An arginine on one helix of the target, an ArsR family transcriptional regulator from Arthrobacter, lay against both chains of the starting antibody Fv. The structures and outcomes reported here are plausible predictions from a model, and none has been confirmed by measurement.

Target: MVVDQLREPLSDEELDRLFQAFADPTRRDIVRRVTVGEYSVSGLAALYAMSFAAVQKHVAVLERASLVSKEKRGREQIVRANHDGLQKVRRLLDEYEVIWRQRTERIADLLAETAAPPRGSMQPGTTNQHGRRQQHTNQQAGEQQN

Starting Fv: VH: QVQLQQSGPGLVKPSGTLSLTCAVSGASIGGFYLWSWVRQSPGRGLEWIGGIIFYDYTEYSPSLKSRVTMSVDQPKNQFSLHLTSVTAADTAVYYCARLGQGRSYWGQGTLVTVSS VL: DIQLTQSPSSLSVSVGDRVTITCRASQAIDKNLAWYQQKPGKAPKLLLYAASNLASGVPSRFSGSGSGTDFTLTISSLQPEDFATYYCQHNGLQMFFGGGTKVEIK

Here is the predicted structure of the unmutated complex.
Amino acid sequence: MVVDQLREPLSDEELDRLFQAFADPTRRDIVRRVTVGEYSVSGLAALYAMSFAAVQKHVAVLERASLVSKEKRGREQIVRANHDGLQKVRRLLDEYEVIWRQRTERIADLLAETAAPPRGSMQPGTTNQHGRRQQHTNQQAGEQQN
Amino acid sequence: QVQLQQSGPGLVKPSGTLSLTCAVSGASIGGFYLWSWVRQSPGRGLEWIGGIIFYDYTEYSPSLKSRVTMSVDQPKNQFSLHLTSVTAADTAVYYCARLGQGRSYWGQGTLVTVSS
Amino acid sequence: DIQLTQSPSSLSVSVGDRVTITCRASQAIDKNLAWYQQKPGKAPKLLLYAASNLASGVPSRFSGSGSGTDFTLTISSLQPEDFATYYCQHNGLQMFFGGGTKVEIK
């Protein structure tokens, strides 16, 4: 399990392309399907009751985000999962999970400190908690899952 | 090499909950792969129970949907099956598997018997 | 919801015979069909995926064809190790197995 841990962090441009790609339910469904099987662009068009051109636009957005690739097989174009790009999505989600865990642990630590008996020097920093800021950050991170 | 190792009790009482866990080695469960449970009872063949793509998608067999849940424990690299309100009809060999994309990896199978 | 109907449900055959098994889907599934072999007490083994692609390590006597609703698995010359049960399987967002075809020695 060594290889996956050597991947570089995503640039801001890569992150923007990923969020753009996942902001559409059809594109999310395409990614799920190509994770399991191989689909032609015409097969996807039939599935979604869309024109070939409309599906090509979705696939282009996904391909730009490095989530899928196309291969020509005879007269058909086959859409496949790009596992390297999908591993980057997994790492992004893992990083957000770590951030939320660390925040939850910090809040729990602060609550335990404020529950201790009053002893002047032990709690001045922990009783000045401005908790509103942390709540706004939590809600934004949770809305990326869809 | 991807390997799947199953654990969980082989005997469950009627109306109870069947619970099985699959530990994955040689790959991270957090990737975009379909992690499935499949069962096989005598004379009925193979039946897909459900599958999960971590972070994104969970789908269950329509015939079992009301009684089944699946979950992932990413730190332990494991996924689990829970089937509630079991009857003798749920007696089967249960397999975990990673299916699709021209490859399949299967656990060793667990015979689960539903009996009082 | 997709149903896969395999036929026949069983075959009695001899070594060297050509074996043909069919699978019909209740609606079009493009080429998203796989074939598995299973021997008693063992997990299924993938033979073919995307209707006609051989999985790694599978002998060339196995072949598959079909698209849409009608699919065929062919064993060109049956070997002793090929006596087993064969299943077709659709790889959609929900997955479905056929009922199986038991290939037995005559």

Numbering is sequential along each chain. That arginine, target Arg32, met heavy-chain Ile53 and Tyr57 and light-chain Leu93. Nearby, heavy-chain Leu34 and light-chain Met95 rested on target Val36, while heavy-chain Phe32 covered target Leu86 and Val89. Each step was compared with the parent sequence, the best design up to that point.

## Step 1: Heavy-chain 31 and 56

The heavy chain received p.Gly31Arg + p.Asp56Val. Gly31, in CDR-H1, had grazed target Gln87 and Arg90, and Asp56, in CDR-H2, had no consistent partner. Predicted affinity was much lower, and both mutations were dropped. The variant could not be placed reliably on the target. A new positive charge near target Arg90 may have been unfavorable, but the two effects could not be separated.

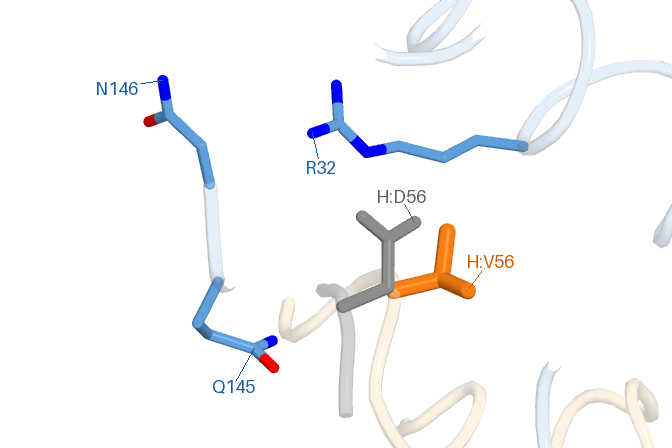
Heavy-chain p.Asp56Val overlaid on the parent pose, with the old side chain in gray, the new in orange, and target Arg32, Gln145 and Asn146 in blue. These views use one predicted model apiece and draw its polar contacts as dashes; the text follows the consensus of the predictions, so the two can differ.

## Step 2: Heavy-chain 101

Heavy-chain p.Gln101Asn shortened a CDR-H3 residue that had packed against target Thr35 and hydrogen-bonded to the backbone of target Thr35 and Val36. The variant had lower predicted affinity and was set aside. No dependable pose emerged. In this parent, the shorter amide may have fallen short of target Thr35.

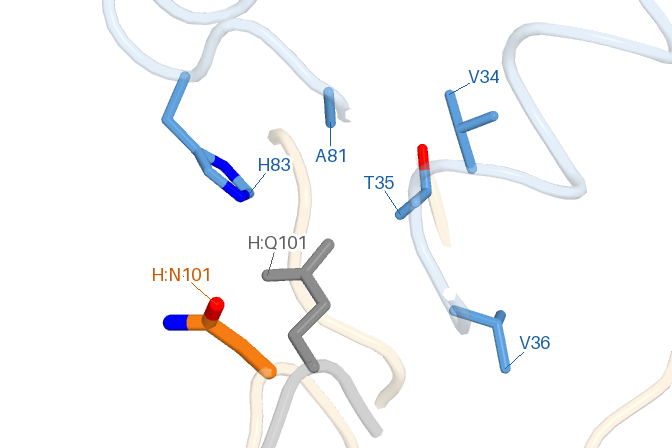
Heavy-chain p.Gln101Asn overlaid on the parent pose, near target Thr35, Val36 and His83.

## Step 3: Heavy-chain 53

Heavy-chain p.Ile53Leu altered a CDR-H2 side chain lying against target Arg32. Predicted affinity came out far lower, so isoleucine stayed. The binding mode was uncertain. Leucine is equally large but branches farther from the backbone, which suggested that shape mattered here.

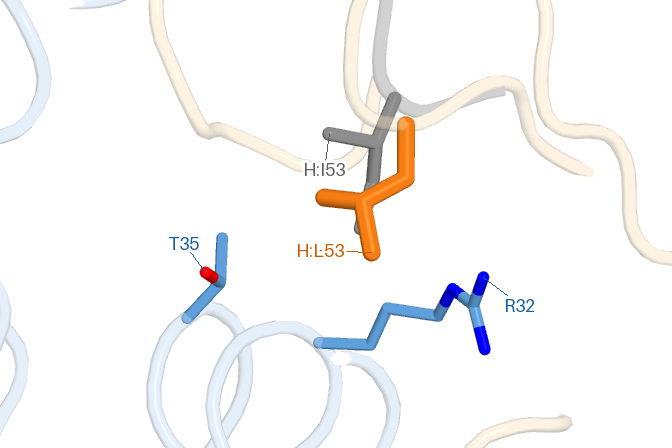
Heavy-chain p.Ile53Leu overlaid on the parent pose, beside target Arg32 and Thr35.

## Step 4: Heavy-chain 57 and light-chain 93

This step combined heavy-chain p.Tyr57Arg + light-chain p.Leu93Ile. Both original residues had leaned on target Arg32, and the CDR-L3 leucine also on target Arg33. With predicted affinity much lower, neither was kept. The complex had no trustworthy arrangement. Charge repulsion from the new arginine or a poorer fit of the isoleucine could have been responsible.

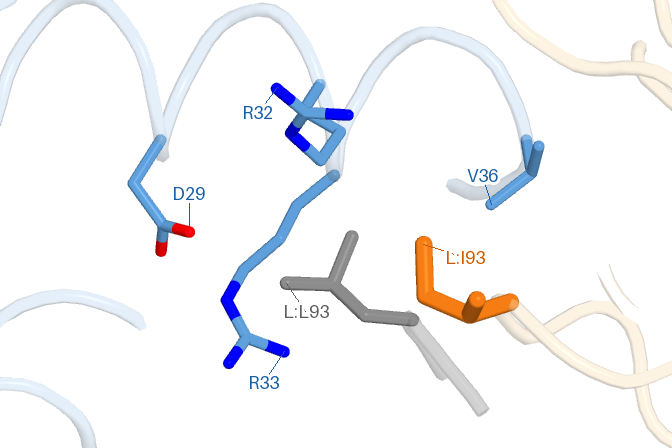
Light-chain p.Leu93Ile with target Asp29, Arg32, Arg33 and Val36.

## Step 5: Heavy-chain 31 and 55

Next came heavy-chain p.Gly31Leu + p.Tyr55Phe. Gly31 had skimmed target Gln87 and Arg90, and Tyr55, in CDR-H2, had brushed target Arg90, Leu93 and Asp94. The pair gave far lower predicted affinity and was discarded. Again the pose was unresolved. As in step 1, a bulky residue had replaced the glycine, so the loop may have needed its small size or flexibility, though the lost hydroxyl could also have contributed.

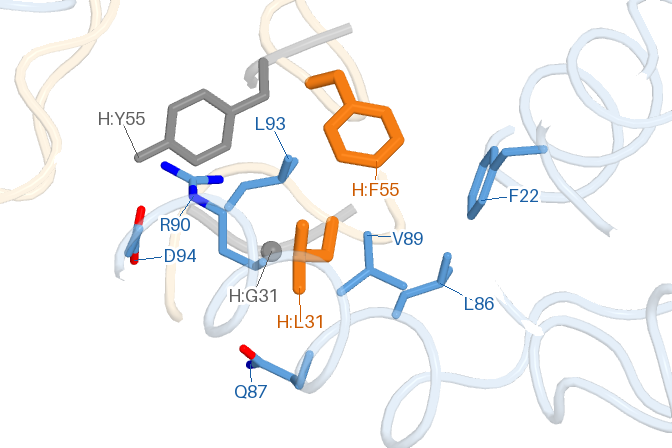
Heavy-chain p.Gly31Leu + p.Tyr55Phe near target Gln87, Arg90, Leu93 and Asp94.

## Step 6: Light-chain 30

Light-chain p.Asp30Glu lengthened a CDR-L1 residue that had made only glancing contact with target Ser40 and Gly43. Predicted affinity was higher, and the variant became the parent sequence. Glu30 hydrogen-bonded to both the backbone and the side chain of target Ser40. The extra methylene probably brought the carboxylate within reach of these donors. The pose shifted, and heavy-chain Tyr33 left target His83.

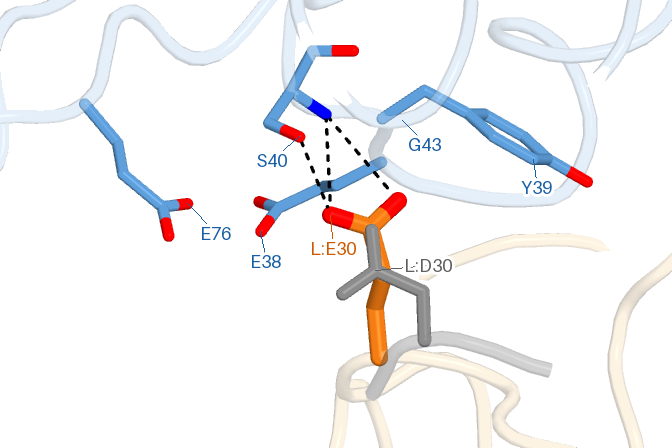
Light-chain p.Asp30Glu beside target Tyr39, Ser40 and Gly43.

## Step 7: Heavy-chain 30 and 101

The heavy chain received p.Gly30Ser + p.Gln101Asn. Gly30, in CDR-H1, had grazed target Arg90. Gln101 by now lay against target Val36 and Gly37, with a hydrogen bond to the Gly37 backbone. Together they yielded higher predicted affinity, and both were carried forward.

Ser30 packed against target Arg90 and hydrogen-bonded to target Asp94, whereas Asn101 only brushed target Thr35 and Val36. Heavy-chain Ser28 also settled against target Arg90, and heavy-chain Tyr55 gained packing and a backbone hydrogen bond at target Asp94. A small hydroxyl plausibly suited this charged helix face. Still, serine was never tried alone, and the parent differed from that of step 2, so neither mutation could take the credit.

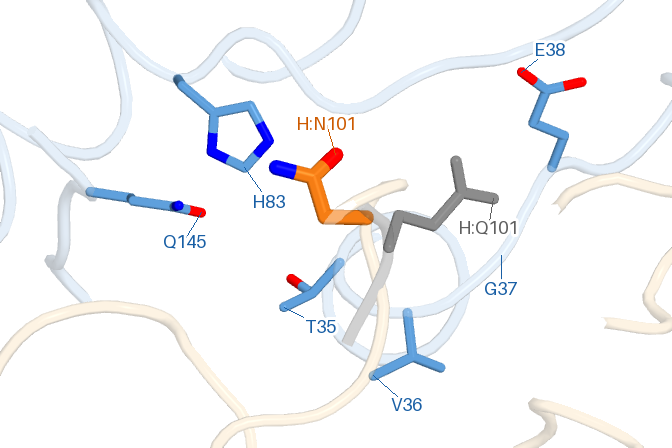
Heavy-chain p.Gln101Asn with target Thr35, Val36, Gly37 and His83.

## Step 8: Heavy-chain 100

Heavy-chain p.Gly100Val added a branched side chain in CDR-H3, where glycine had lightly touched target Thr35 and Val36. Lower predicted affinity left the parent sequence unchanged. Val100 merely skimmed target Thr35. The pose moved, separating heavy-chain Ser28 from target Arg90 and breaking hydrogen bonds from heavy-chain Ser30 and Tyr55 to target Asp94. The added bulk seemed to displace the Fv without providing useful packing.

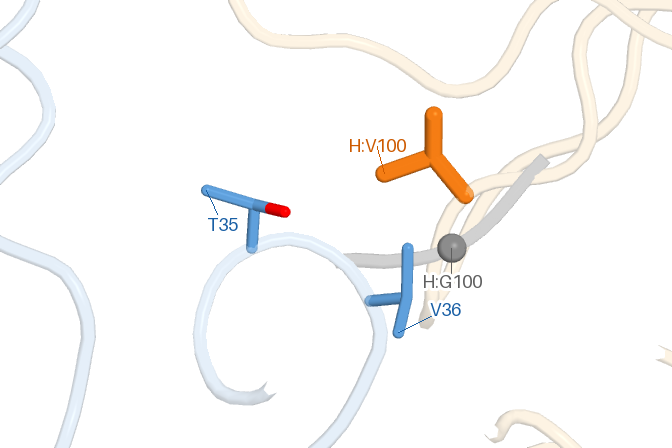
Heavy-chain p.Gly100Val next to target Thr35 and Val36.

## Step 9: Light-chain 31

Light-chain p.Lys31Arg exchanged one basic residue for another in CDR-L1, where lysine had no lasting target contact. This time predicted affinity was higher, and the mutation joined the parent sequence. The pose shifted, and Arg31 sat close to target Arg73. Like charges would ordinarily repel, so this contact did not explain the gain.

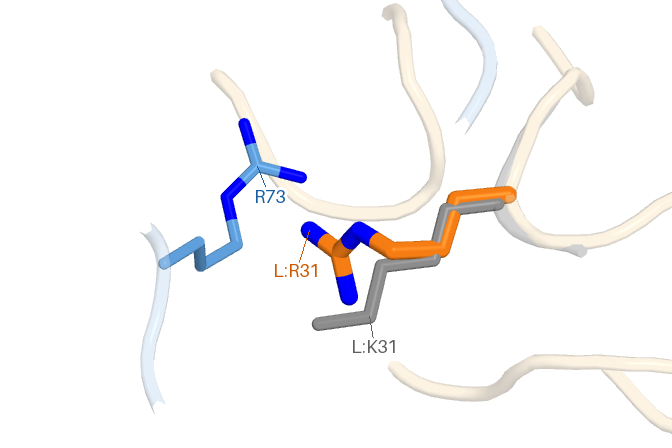
Light-chain p.Lys31Arg and target Arg73.

## Step 10: Heavy-chain 55

Heavy-chain p.Tyr55Phe was tried alone. The tyrosine now packed against target Leu93 and Asp94 and hydrogen-bonded to the backbone and side chain of the latter. Predicted affinity was lower, and tyrosine was retained.

Phe55 lay against target Phe22 and Leu93, without the bonds to Asp94. In the shifted pose, heavy-chain Phe54 gained packing on target Val31 and Arg32, but heavy-chain Asp56 lost its packing and salt bridge with target Arg32. The hydroxyl probably anchored the loop in a way that extra nonpolar contact could not replace.

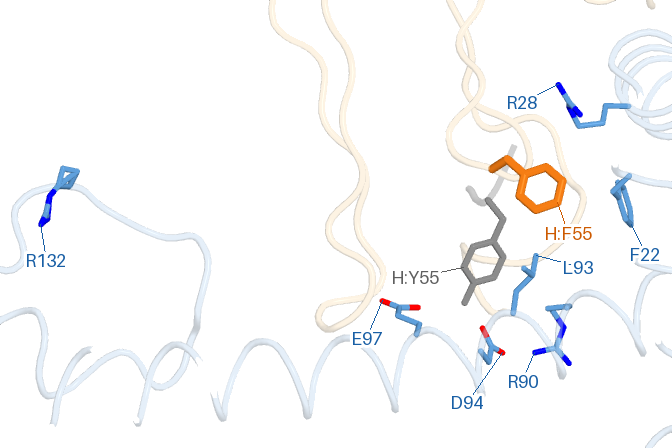
Heavy-chain p.Tyr55Phe among target Phe22, Leu93 and Asp94.

## Step 11: Heavy-chain 100

Heavy-chain p.Gly100Val was applied to the current parent, in which the glycine just reached target Val36. Once more predicted affinity was lower, so glycine remained. Valine only grazed target Thr35 and Val36, while a shift in pose cost heavy-chain Tyr55 its packing and backbone hydrogen bond at target Asp94. Both attempts suggested that crowding or stiffening CDR-H3 disturbed contacts elsewhere.

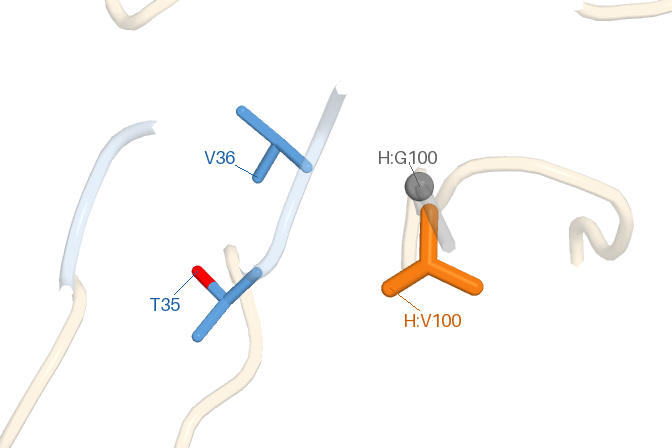
Heavy-chain p.Gly100Val with target Thr35 and Val36.

## Step 12: Light-chain 32

Light-chain p.Asn32Gly removed a CDR-L1 amide that had hydrogen-bonded to the backbone of target Glu38. The result was much lower predicted affinity, and the mutation was rejected. The Fv adopted a different pose altogether, with Gly32 faintly touching target Val98. The asparagine had likely helped hold the light chain in register on the target loop.

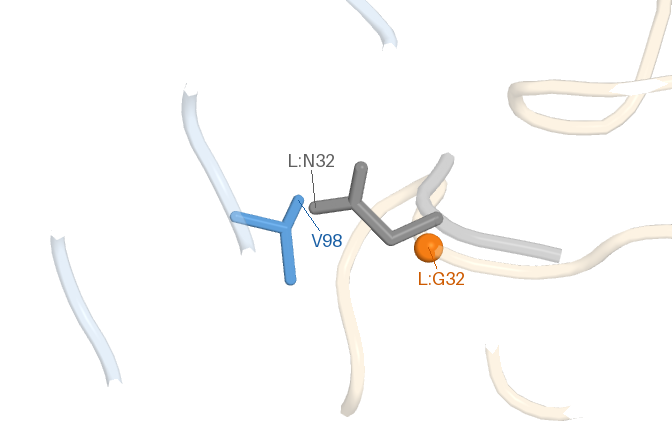
Light-chain p.Asn32Gly near target Val98, with the parent overlaid on the new pose.

## Step 13: Heavy-chain 53

Heavy-chain p.Ile53Leu was revisited, with isoleucine now resting on target Thr35. Predicted affinity was lower, and the parent sequence stood. Leu53 packed against target Arg32 instead, and the pose shifted. Heavy-chain Asp56 lost its packing and salt bridge with that arginine, and heavy-chain Tyr55 stopped packing on target Asp94. Consistent with step 3, isoleucine's branching appeared to position CDR-H2 better.

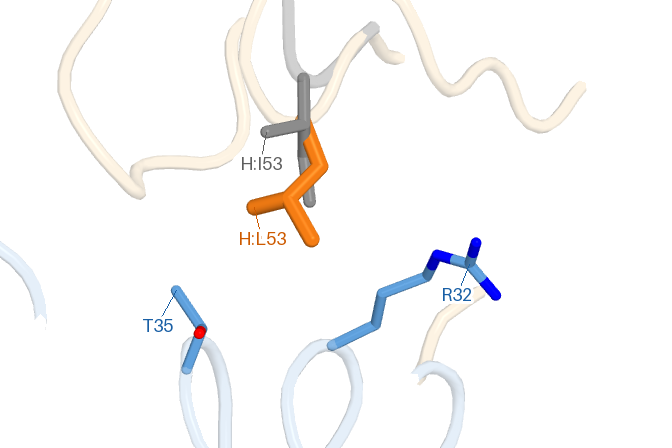
Heavy-chain p.Ile53Leu with target Arg32 and Thr35.

## Step 14: Heavy-chain 28

Heavy-chain p.Ser28Asp placed an acid in CDR-H1, where serine was only brushing target Arg90. Predicted affinity was essentially unchanged, and the mutation was not adopted. Asp28 packed against target Arg90 and formed a salt bridge with it as the pose shifted. The cost of removing water from both charges may have offset their attraction.

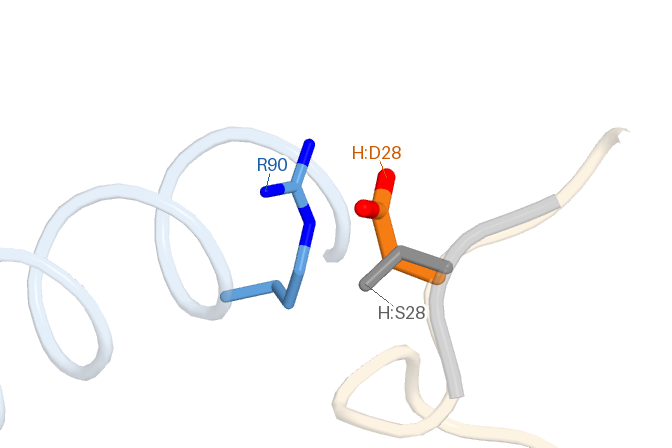
Heavy-chain p.Ser28Asp beside target Arg90.

## What the predictions favored

The best design was the step 9 variant, carrying heavy-chain p.Gly30Ser + p.Gln101Asn and light-chain p.Asp30Glu + p.Lys31Arg. Its predicted affinity was much higher than that of the starting Fv, and its interface was modelled with confidence.

Final Fv: VH: QVQLQQSGPGLVKPSGTLSLTCAVSGASISGFYLWSWVRQSPGRGLEWIGGIIFYDYTEYSPSLKSRVTMSVDQPKNQFSLHLTSVTAADTAVYYCARLGNGRSYWGQGTLVTVSS VL: DIQLTQSPSSLSVSVGDRVTITCRASQAIERNLAWYQQKPGKAPKLLLYAASNLASGVPSRFSGSGSGTDFTLTISSLQPEDFATYYCQHNGLQMFFGGGTKVEIK

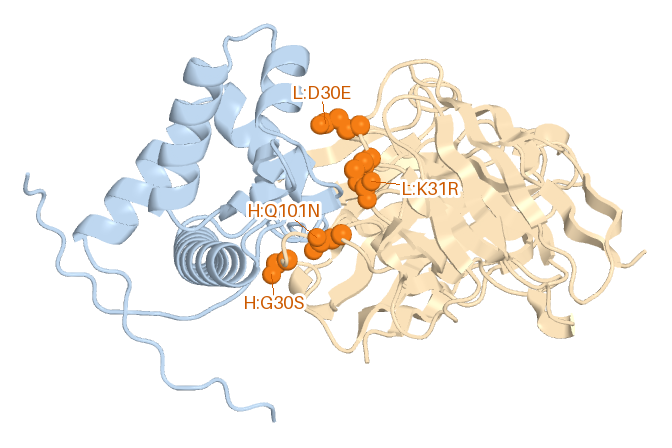
The final complex, with the target in pale blue, the Fv in pale orange and the changed side chains as orange spheres.

Along the helix bearing target Asp94, the predictions favored hydrogen-bond donors: heavy-chain Ser30, Tyr55 and framework Gln74. Beside them, aromatic heavy-chain Phe32 covered target Leu86, Val89 and Arg90. Target Arg32 was served by an acid, heavy-chain Asp56, and by packing from heavy-chain Tyr57 and light-chain Leu93.

Target Thr35 suited the beta-branched heavy-chain Ile53. Target Val36 took nonpolar contact from heavy-chain Leu34 and light-chain Met95, with backbone hydrogen bonds to light-chain Asn91 and heavy-chain Asn101, which also bonded to target His83. On the adjoining loop, the model preferred an amide at light-chain 32 for the target Glu38 backbone and the longer acid at light-chain 30 for target Ser40. Arginine was favored at light-chain 31, for unclear reasons.

The predictions argued against valine at heavy-chain 100, leucine at heavy-chain 53, and removing the heavy-chain Tyr55 hydroxyl or the light-chain Asn32 amide. Bulk at heavy-chain 31 and changes to the residues packing on target Arg32 at heavy-chain 57 and light-chain 93 were also suspect, though tried only in pairs. An added salt bridge to target Arg90 brought no predicted gain.